# Side-chain requirements of a nanobody against an acyl carrier protein

The target was an acyl carrier protein from *Azohydromonas lata*. Its site was a largely helical surface, with exposed hydrophobic side chains bordered by acidic ones.

Target sequence: MSSAGMQSCGHNEDGVEAGVEEIFREVLMAPALTLEPQMVTGDHERWDSMANVEILLACEARWGIEFRFAEIDAIRSVGDLVRAIRMARSRR

Starting nanobody (VHH): QVQLQESGGGSVQPGGSLTLSCAASGYTDDIVTMGWFRQAPGKENEGVAAIVTFYGVTTYADSVKGRFTISRDNAKDTVYLRMNSLKPEDTAIYYCASKETLNLRGDNYDYWGQGTQVTVSS

Predicted structure:
């Protein structure tokens, strides 16, 4: 599953969702945390503004990307972050 | 293009205070991070402080924590470095820098000012 003519099912296969979960567990010091796409800042007690920046920086390091202003501004939820990573990877 | 203009440098005695300003102009809407760097004679360029515009998250070099404060006026493209309890080792040319991505600890900034001299001497 991968061509332009197919409906999306390949996103889970790129490891982004799992990698983001690993990053959240590490930054928030929450090794049992399970992420859901709808989760937003404040849903976990350690998920404050500094943690947001640390999570974004860790994502950048993991996938070799750099988030732009508009992309950061659009991130509200875990799902938004996953989408932003995928978009940034495809711009490289 | 972004242009950065530092001001507020000068000479003070040890224990004194100065506030540096950095005004950004040009295409500033995409700035994500602004920072202050310094270079003393014979030394490498050193990161002093940085601020992420979206979140107001700041970081400082260990040598200046508790003495220096970086801040930004939300309505202005200006950042400040308030420097208290100045020491002779703070003597350096101070540079403002901006980046269109996150950068709390690196020095790979996109735009740099011309620098302003700070001299702390007894």
């Amino acid at each position: 599953m991968s061509s332009a003519g197919m409906q999306s099912c390949g996103h889970n296969e790129d490891g982004v969702e799992a990698g983001v979960e690993e990053i959240f567990r590490e930054v928030l010091m929450a090794p049992a945390l399970t992420l859901e796409p709808q989760m937003v800042t404040g849903d976990h007690e350690r998920w404050d503004s500094m943690a947001n920046v640390e999570i974004l920086l860790a994502c950048e390091a993991r996938w070799g990307i750099e988030f732009r202003f508009a992309e950061i501004d659009a991130i509200r939820s875990v799902g938004d972050l996953v989408r932003a990573i995928r978009m940034a990877r495809s711009r490289r | 293009q972004v242009q950065l203009q530092e001001s507020g440098g000068g000479s003070v005695q040890p224990g004194g205070s100065l506030t540096l300003s950095c005004a950004a102009s040009g295409y500033t809407d995409d700035i994500v991070t602004m920072g202050w760097f310094r270079q003393a004679p014979g030394k490498e360029n050193e990161g002093v402080a940085a601020i992420v515009t979206f979140y107001g998250v700041t970081t400082y070099a260990d040598s200046v924590k508790g003495r220096f404060t970086i801040s930004r006026d939300n309505a202005k493209d200006t950042v400040y470095l308030r420097m208290n309890s100045l020491k002779p080792e703070d003597t350096a040319i101070y540079y403002c820098a901006s980046k269109e991505t996150l950068n709390l600890r690196g020095d790979n900034y996109d735009y740099w000012g011309q620098g302003t001299q700070v001299t702390v001497s007894s």

Residues are numbered sequentially along each chain, not by an antibody scheme. In the starting model, CDR1 lay against target F69 and I72, CDR2 reached from target S49, M50 and V53 across to D73, and CDR3 covered target L56 and L57. All structures and outcomes were computed, with each verdict resting on a predicted interface's score rather than an experiment. Each round made replacements in the parent sequence, the best binder up to that point.

## 1. V32->I + F54->L + V57->S + L104->P

Together, these replacements were predicted to strengthen binding, and the variant became the parent sequence. Binder I32 and L54 preserved the packing around target F69 and I72. S57 gave up target V53 but hydrogen-bonded to the backbone of target S49, which a valine side chain cannot do. P104 only grazed target V53 and L57, where leucine had packed. Elsewhere, binder T59 reached target M50, N103 met target L57, and R105 formed a salt bridge with target E54. No single replacement could be credited.

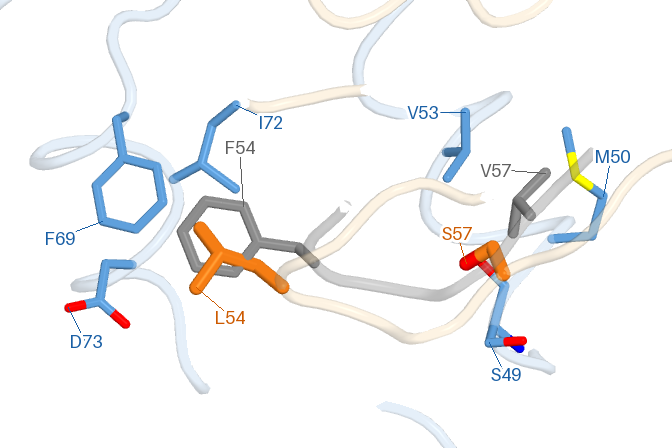
V57->S and F54->L, with old side chains gray, new ones orange, and target S49, M50, V53, F69, I72 and D73 blue. In every panel, a dashed line is a polar contact in that particular model; the text follows the consensus of the predictions, so the two can differ.

## 2. D29->A + I32->V + Y55->N + S57->R

This combination was far inferior by the score. Binder positions 29 and 32 kept their contacts, but N55 touched only target V53, whereas tyrosine had covered N52, L56 and I72. R57 exchanged the hydrogen bond to target S49 for a salt bridge with target E54. The binder shifted and its L54 left the target, suggesting that the new charge pair could not repay the lost packing.

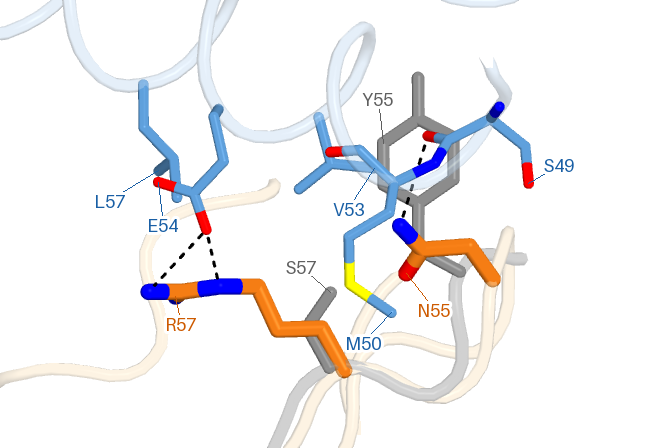
S57->R and Y55->N near target S49, M50, V53, E54 and L57, with the old binder superimposed on the new pose.

## 3. D30->N

D30->N left predicted binding essentially unchanged and was not retained. Both side chains only brushed target F69, so the charge at this peripheral position appeared unimportant.

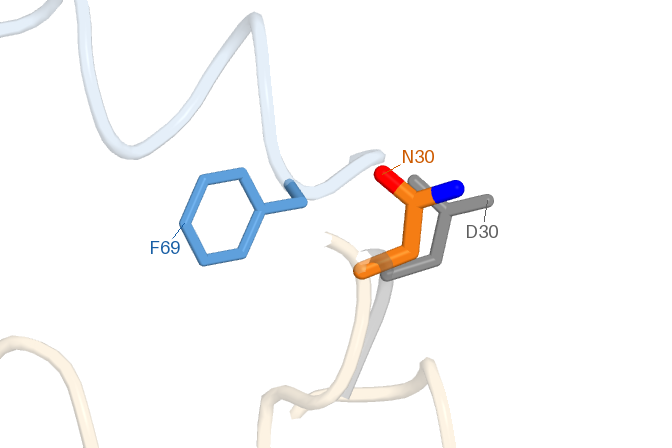
D30->N beside target F69.

## 4. I32->F + R105->N

The pair was predicted to weaken binding greatly. In the parent, binder I32 rested on target F69 and I72, and R105 paired with target E54; the variant could not be placed reliably. Crowding by the aromatic ring or loss of the long polar side chain may have contributed.

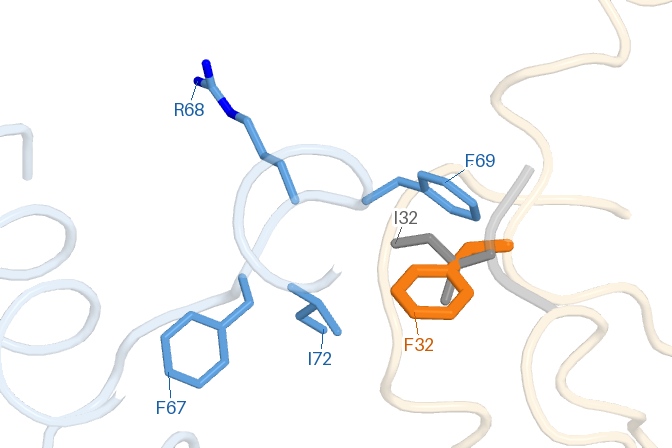
I32->F with target F67, R68, F69 and I72.

## 5. I32->P + S57->D

By the score, this variant fell far below its parent, and no dependable complex emerged. Proline may have distorted CDR1 beside target F69 and I72, while aspartate, which normally cannot donate a hydrogen bond, may have been a poor substitute for serine against the target S49 backbone.

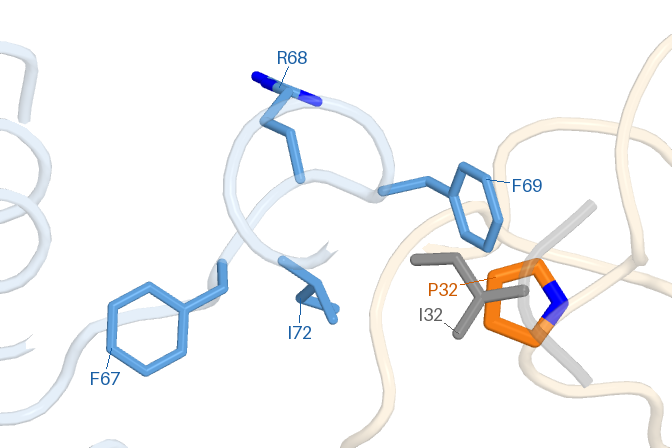
I32->P alongside target F67, R68, F69 and I72.

## 6. D29->E

Predicted binding was about the same with D29->E, and the parent was kept. The longer side chain preserved the charge and, like aspartate, scarcely reached target F69.

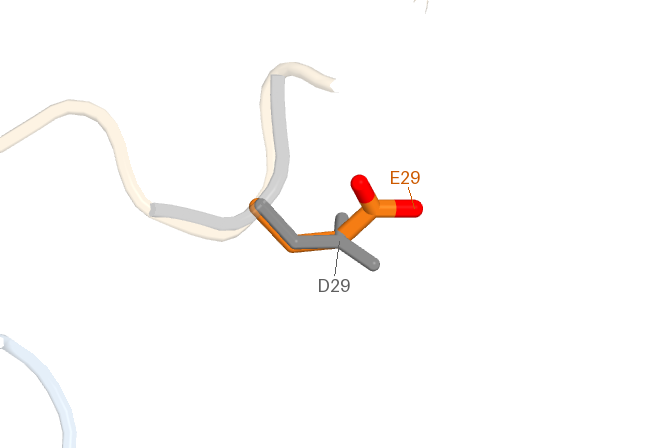
D29->E, with no target residue near enough to be drawn.

## 7. D29->Y + P104->D

A large weakening of binding was predicted for these replacements, and the binder's position became uncertain. Neither original residue made much contact, but binder P104 lay near target M50, V53 and L57, where shielding a carboxylate from water would probably be costly. An effect of the tyrosine could not be excluded.

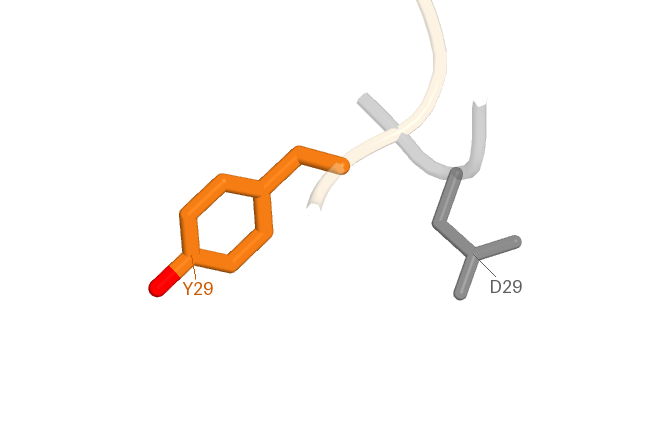
D29->Y, with no target residue within drawing distance.

## 8. T53->F + Y55->F

The double phenylalanine variant scored as markedly inferior and lacked a trustworthy pose. Binder T53 had only skimmed target F69 and may have had no room for a ring. Y55, which had lain against target N52, L56 and I72, lost its hydroxyl, and the two effects could not be separated.

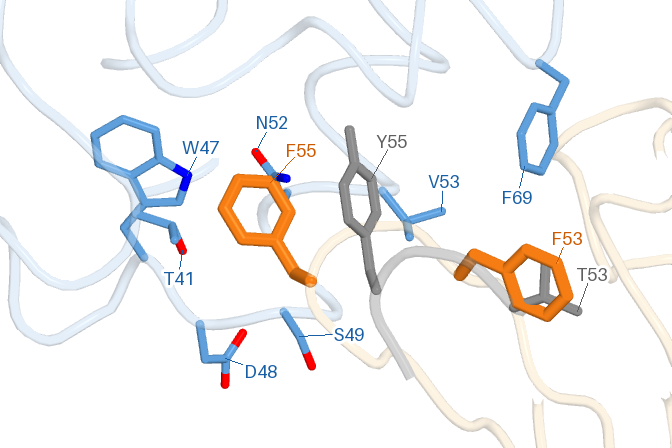
Y55->F and T53->F overlaid on the parent's pose, among target residues including S49, N52, V53 and F69.

## 9. T59->I + R105->Y

This pair was superior by the score and was carried forward. Binder I59 kept threonine's contact with target M50, now through a wholly nonpolar side chain suited to methionine. Y105 replaced the salt bridge to target E54 with a hydrogen bond and also packed against target L57. Binder P104 settled onto target V53, while T101 lost target E66. Better hydrophobic coverage plausibly explained the gain, although neither replacement was tested alone.

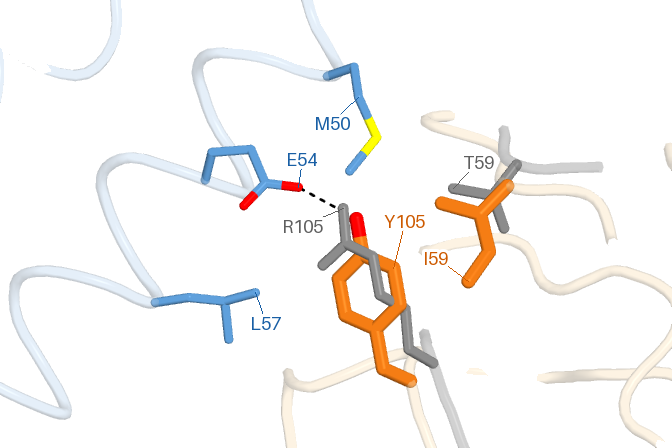
R105->Y and T59->I with target M50, E54 and L57.

## 10. D29->E + T53->P + T58->L + L102->M

Against the new parent, these replacements were predicted to weaken binding severely. No reliable arrangement was found. Binder L102 had spanned target L56, L57, E60 and I72, and flexible methionine may have fitted less well. Binder T53 and T58 were marginal contacts, but replacing them could have reshaped CDR2. D29->E, neutral earlier, was the least likely cause.

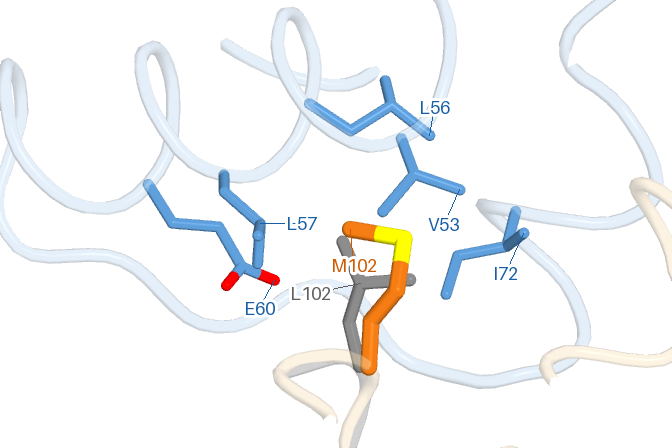
L102->M amid target V53, L56, L57, E60 and I72.

## 11. V52->I + Y55->Q + S57->D + Y105->N

The score placed this set far beneath the parent, and its docking was unresolved. Smaller amides replaced the binder rings that had covered target N52, V53, L56 and I72 (Y55) and target L57 (Y105), probably sacrificing packing surface. The serine bonded to target S49 was also removed, and the side chain facing target V53 from binder position 52 was enlarged.

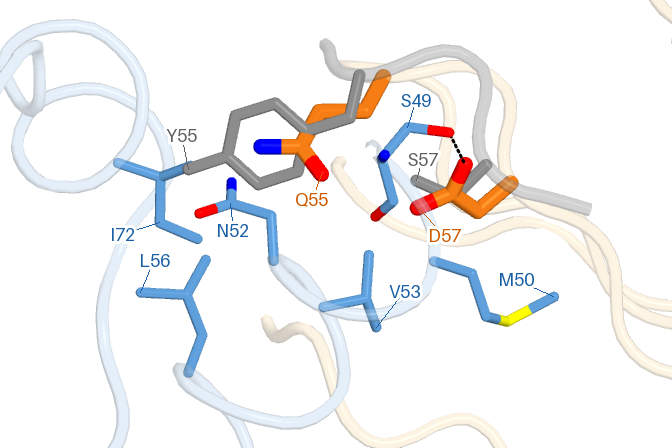
Y55->Q and S57->D with target S49, M50, N52, V53, L56 and I72.

## 12. I32->Y + Y55->H

Modelled binding was much weaker with this pair, which gave no well-defined complex. Tyrosine may have been too bulky beside target F69 and I72, while histidine offered a smaller, more polar ring to the patch around target V53 and L56.

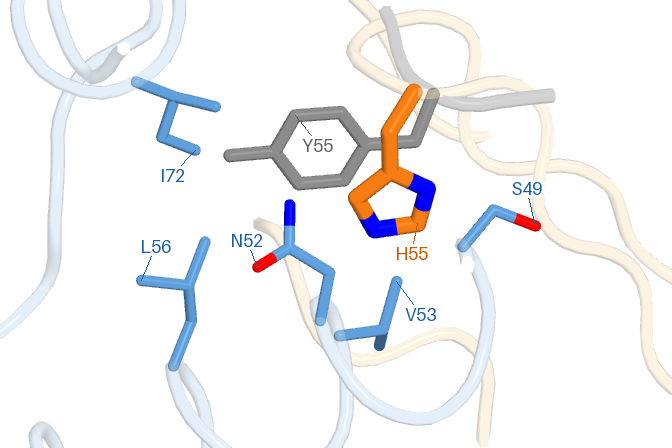
Y55->H superimposed on the parent's pose, with target S49, N52, V53, L56 and I72.

## 13. V52->W + L54->K

These replacements proved far inferior by the score. Binder W52 added target M50 to its contact with V53, and K54 formed a salt bridge with target D73 but left F69. In CDR3, T101 regained target E66 and P104 moved from target V53 to L57, while Y105 lost both target E54 and L57. As in round 2, a new salt bridge apparently failed to offset disruption elsewhere.

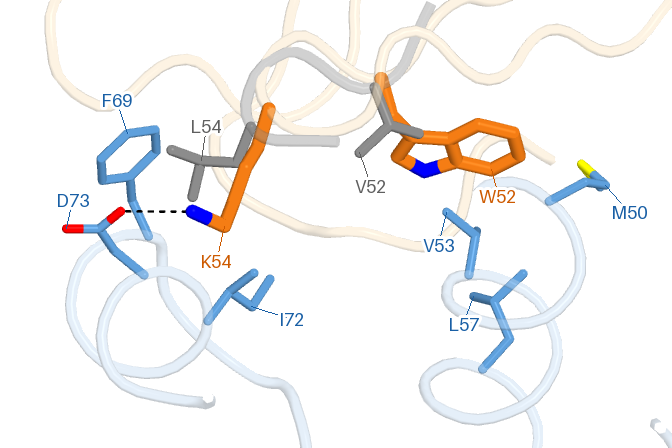
L54->K and V52->W near target M50, V53, L57, F69, I72 and D73.

## 14. I32->Y + L54->K

This pairing was predicted to weaken binding sharply, and no credible pose was obtained. Both original binder residues had packed against target F69 and I72, a hydrophobic patch that seemed ill suited to added bulk, charge or both.

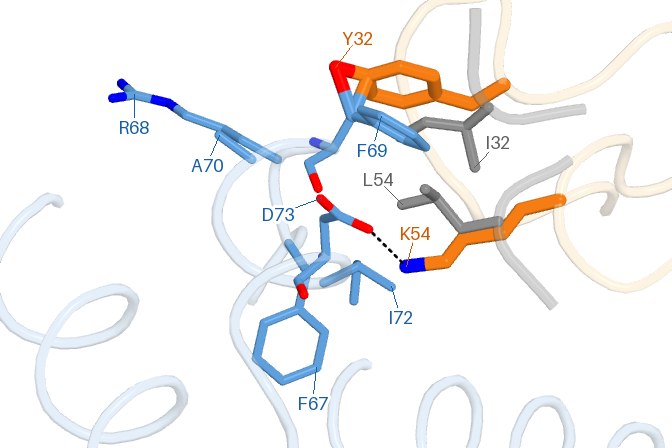
I32->Y and L54->K with target F67, R68, F69, A70, I72 and D73.

## 15. N103->H

N103->H alone made the design greatly inferior by the score and left its placement uncertain. Binder N103 had packed against target L57, a modest contact that did not explain so large an effect. The compact asparagine may have supported the CDR3 conformation.

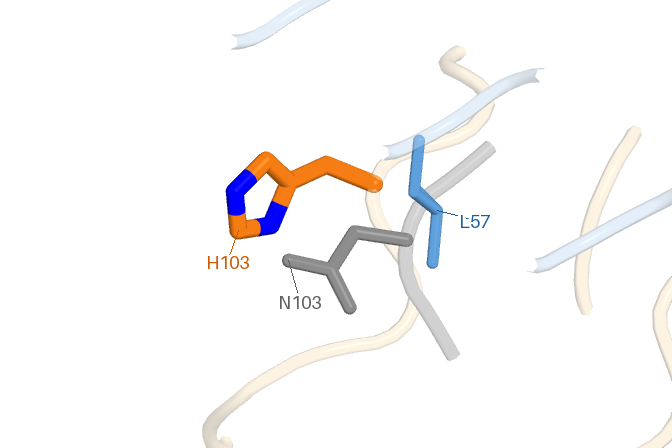
N103->H laid onto the parent's pose beside target L57.

## 16. G106->S

G106->S was predicted to strengthen binding and entered the parent sequence. Neither residue touched the target consistently, so the contacts offered no explanation. Serine permits fewer backbone conformations than glycine and may have steadied the loop next to binder Y105.

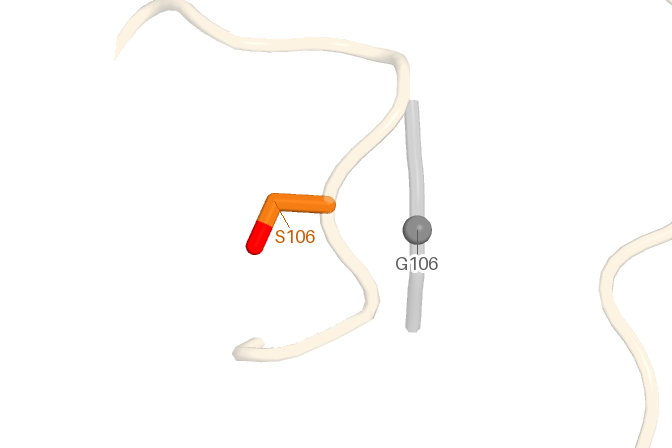
G106->S, with no target residue close enough to appear.

## 17. P104->L

Restoring leucine through P104->L caused a large loss of predicted binding strength. Proline had rested on target V53, and without it the complex could not be modelled with confidence. Leucine had packed here in the starting design, so size alone was an unlikely cause; the altered CDR3 may have depended on proline's rigidity.

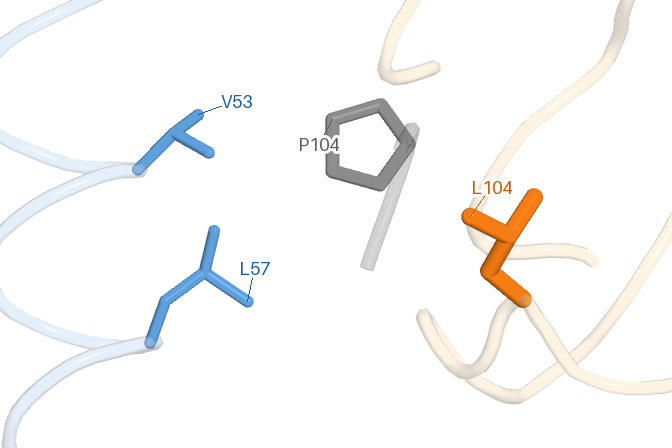
P104->L overlaid on the parent's pose, with target V53 and L57.

## 18. D29->S + I32->F

This variant was far inferior to its parent by the score and had no reliable binding geometry. Binder D29 had hardly met target F69, whereas I32 had packed against target R68, F69 and I72. Phenylalanine was the likelier cause, since every variant with a ring of this aromatic kind at position 32 fared badly, although always alongside another replacement.

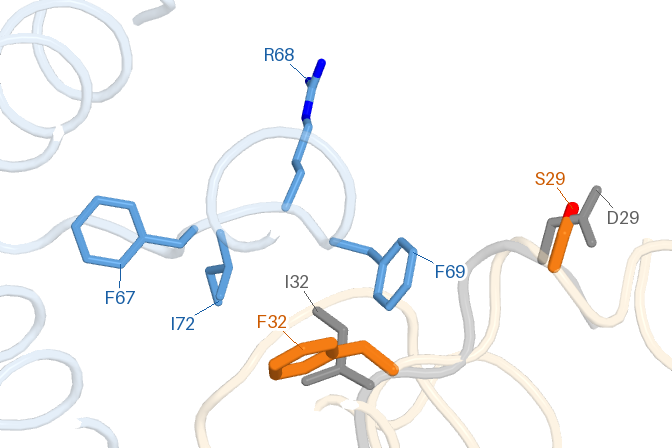
I32->F and D29->S with target F67, R68, F69 and I72.

## The resulting design and the target's preferences

The best design arose in round 16 and carried V32->I + F54->L + V57->S + T59->I + L104->P + R105->Y + G106->S. It was far superior to the start by the score, and its interface was predicted with confidence.

Final sequence: QVQLQESGGGSVQPGGSLTLSCAASGYTDDIITMGWFRQAPGKENEGVAAIVTLYGSTIYADSVKGRFTISRDNAKDTVYLRMNSLKPEDTAIYYCASKETLNPYSDNYDYWGQGTQVTVSS

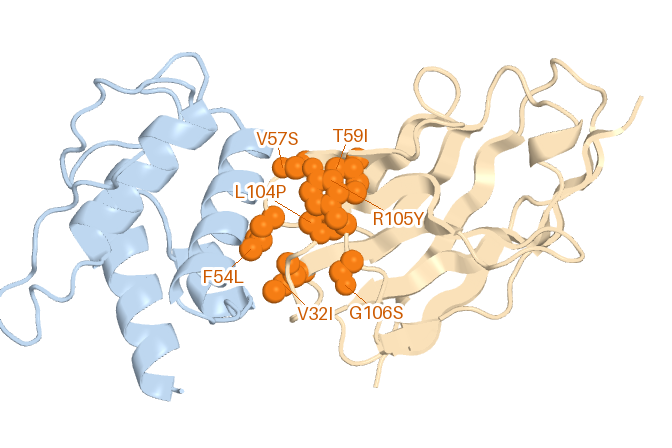
The whole final complex, with the target pale blue, the binder pale orange, and side chains that differ from the start as orange spheres.

The predictions favored medium-sized aliphatic residues on the target's hydrophobic surface: binder I32 and L54 against target F69 and I72, V52 against target V53, I59 against target M50, and L102 against target L56 and L57. Tyrosines extended this coverage, with binder Y55 spanning target N52, V53, L56 and I72, and Y105 lying on target M50 and L57. The favored hydrogen bonds came from uncharged residues, binder S57 to the target S49 backbone and Y105 to target E54. Because these preferences came from combined replacements, they were less certain than those isolated in CDR3: asparagine over histidine at 103, proline over leucine at 104, and serine over glycine at 106.

Conservative replacements at binder positions 29 and 30 made little difference. The predictions disfavored combinations that put an aromatic residue or proline at binder position 32, replaced Y55, or introduced charge at 54, 57 or 104, even when that charge found a salt-bridge partner on the target.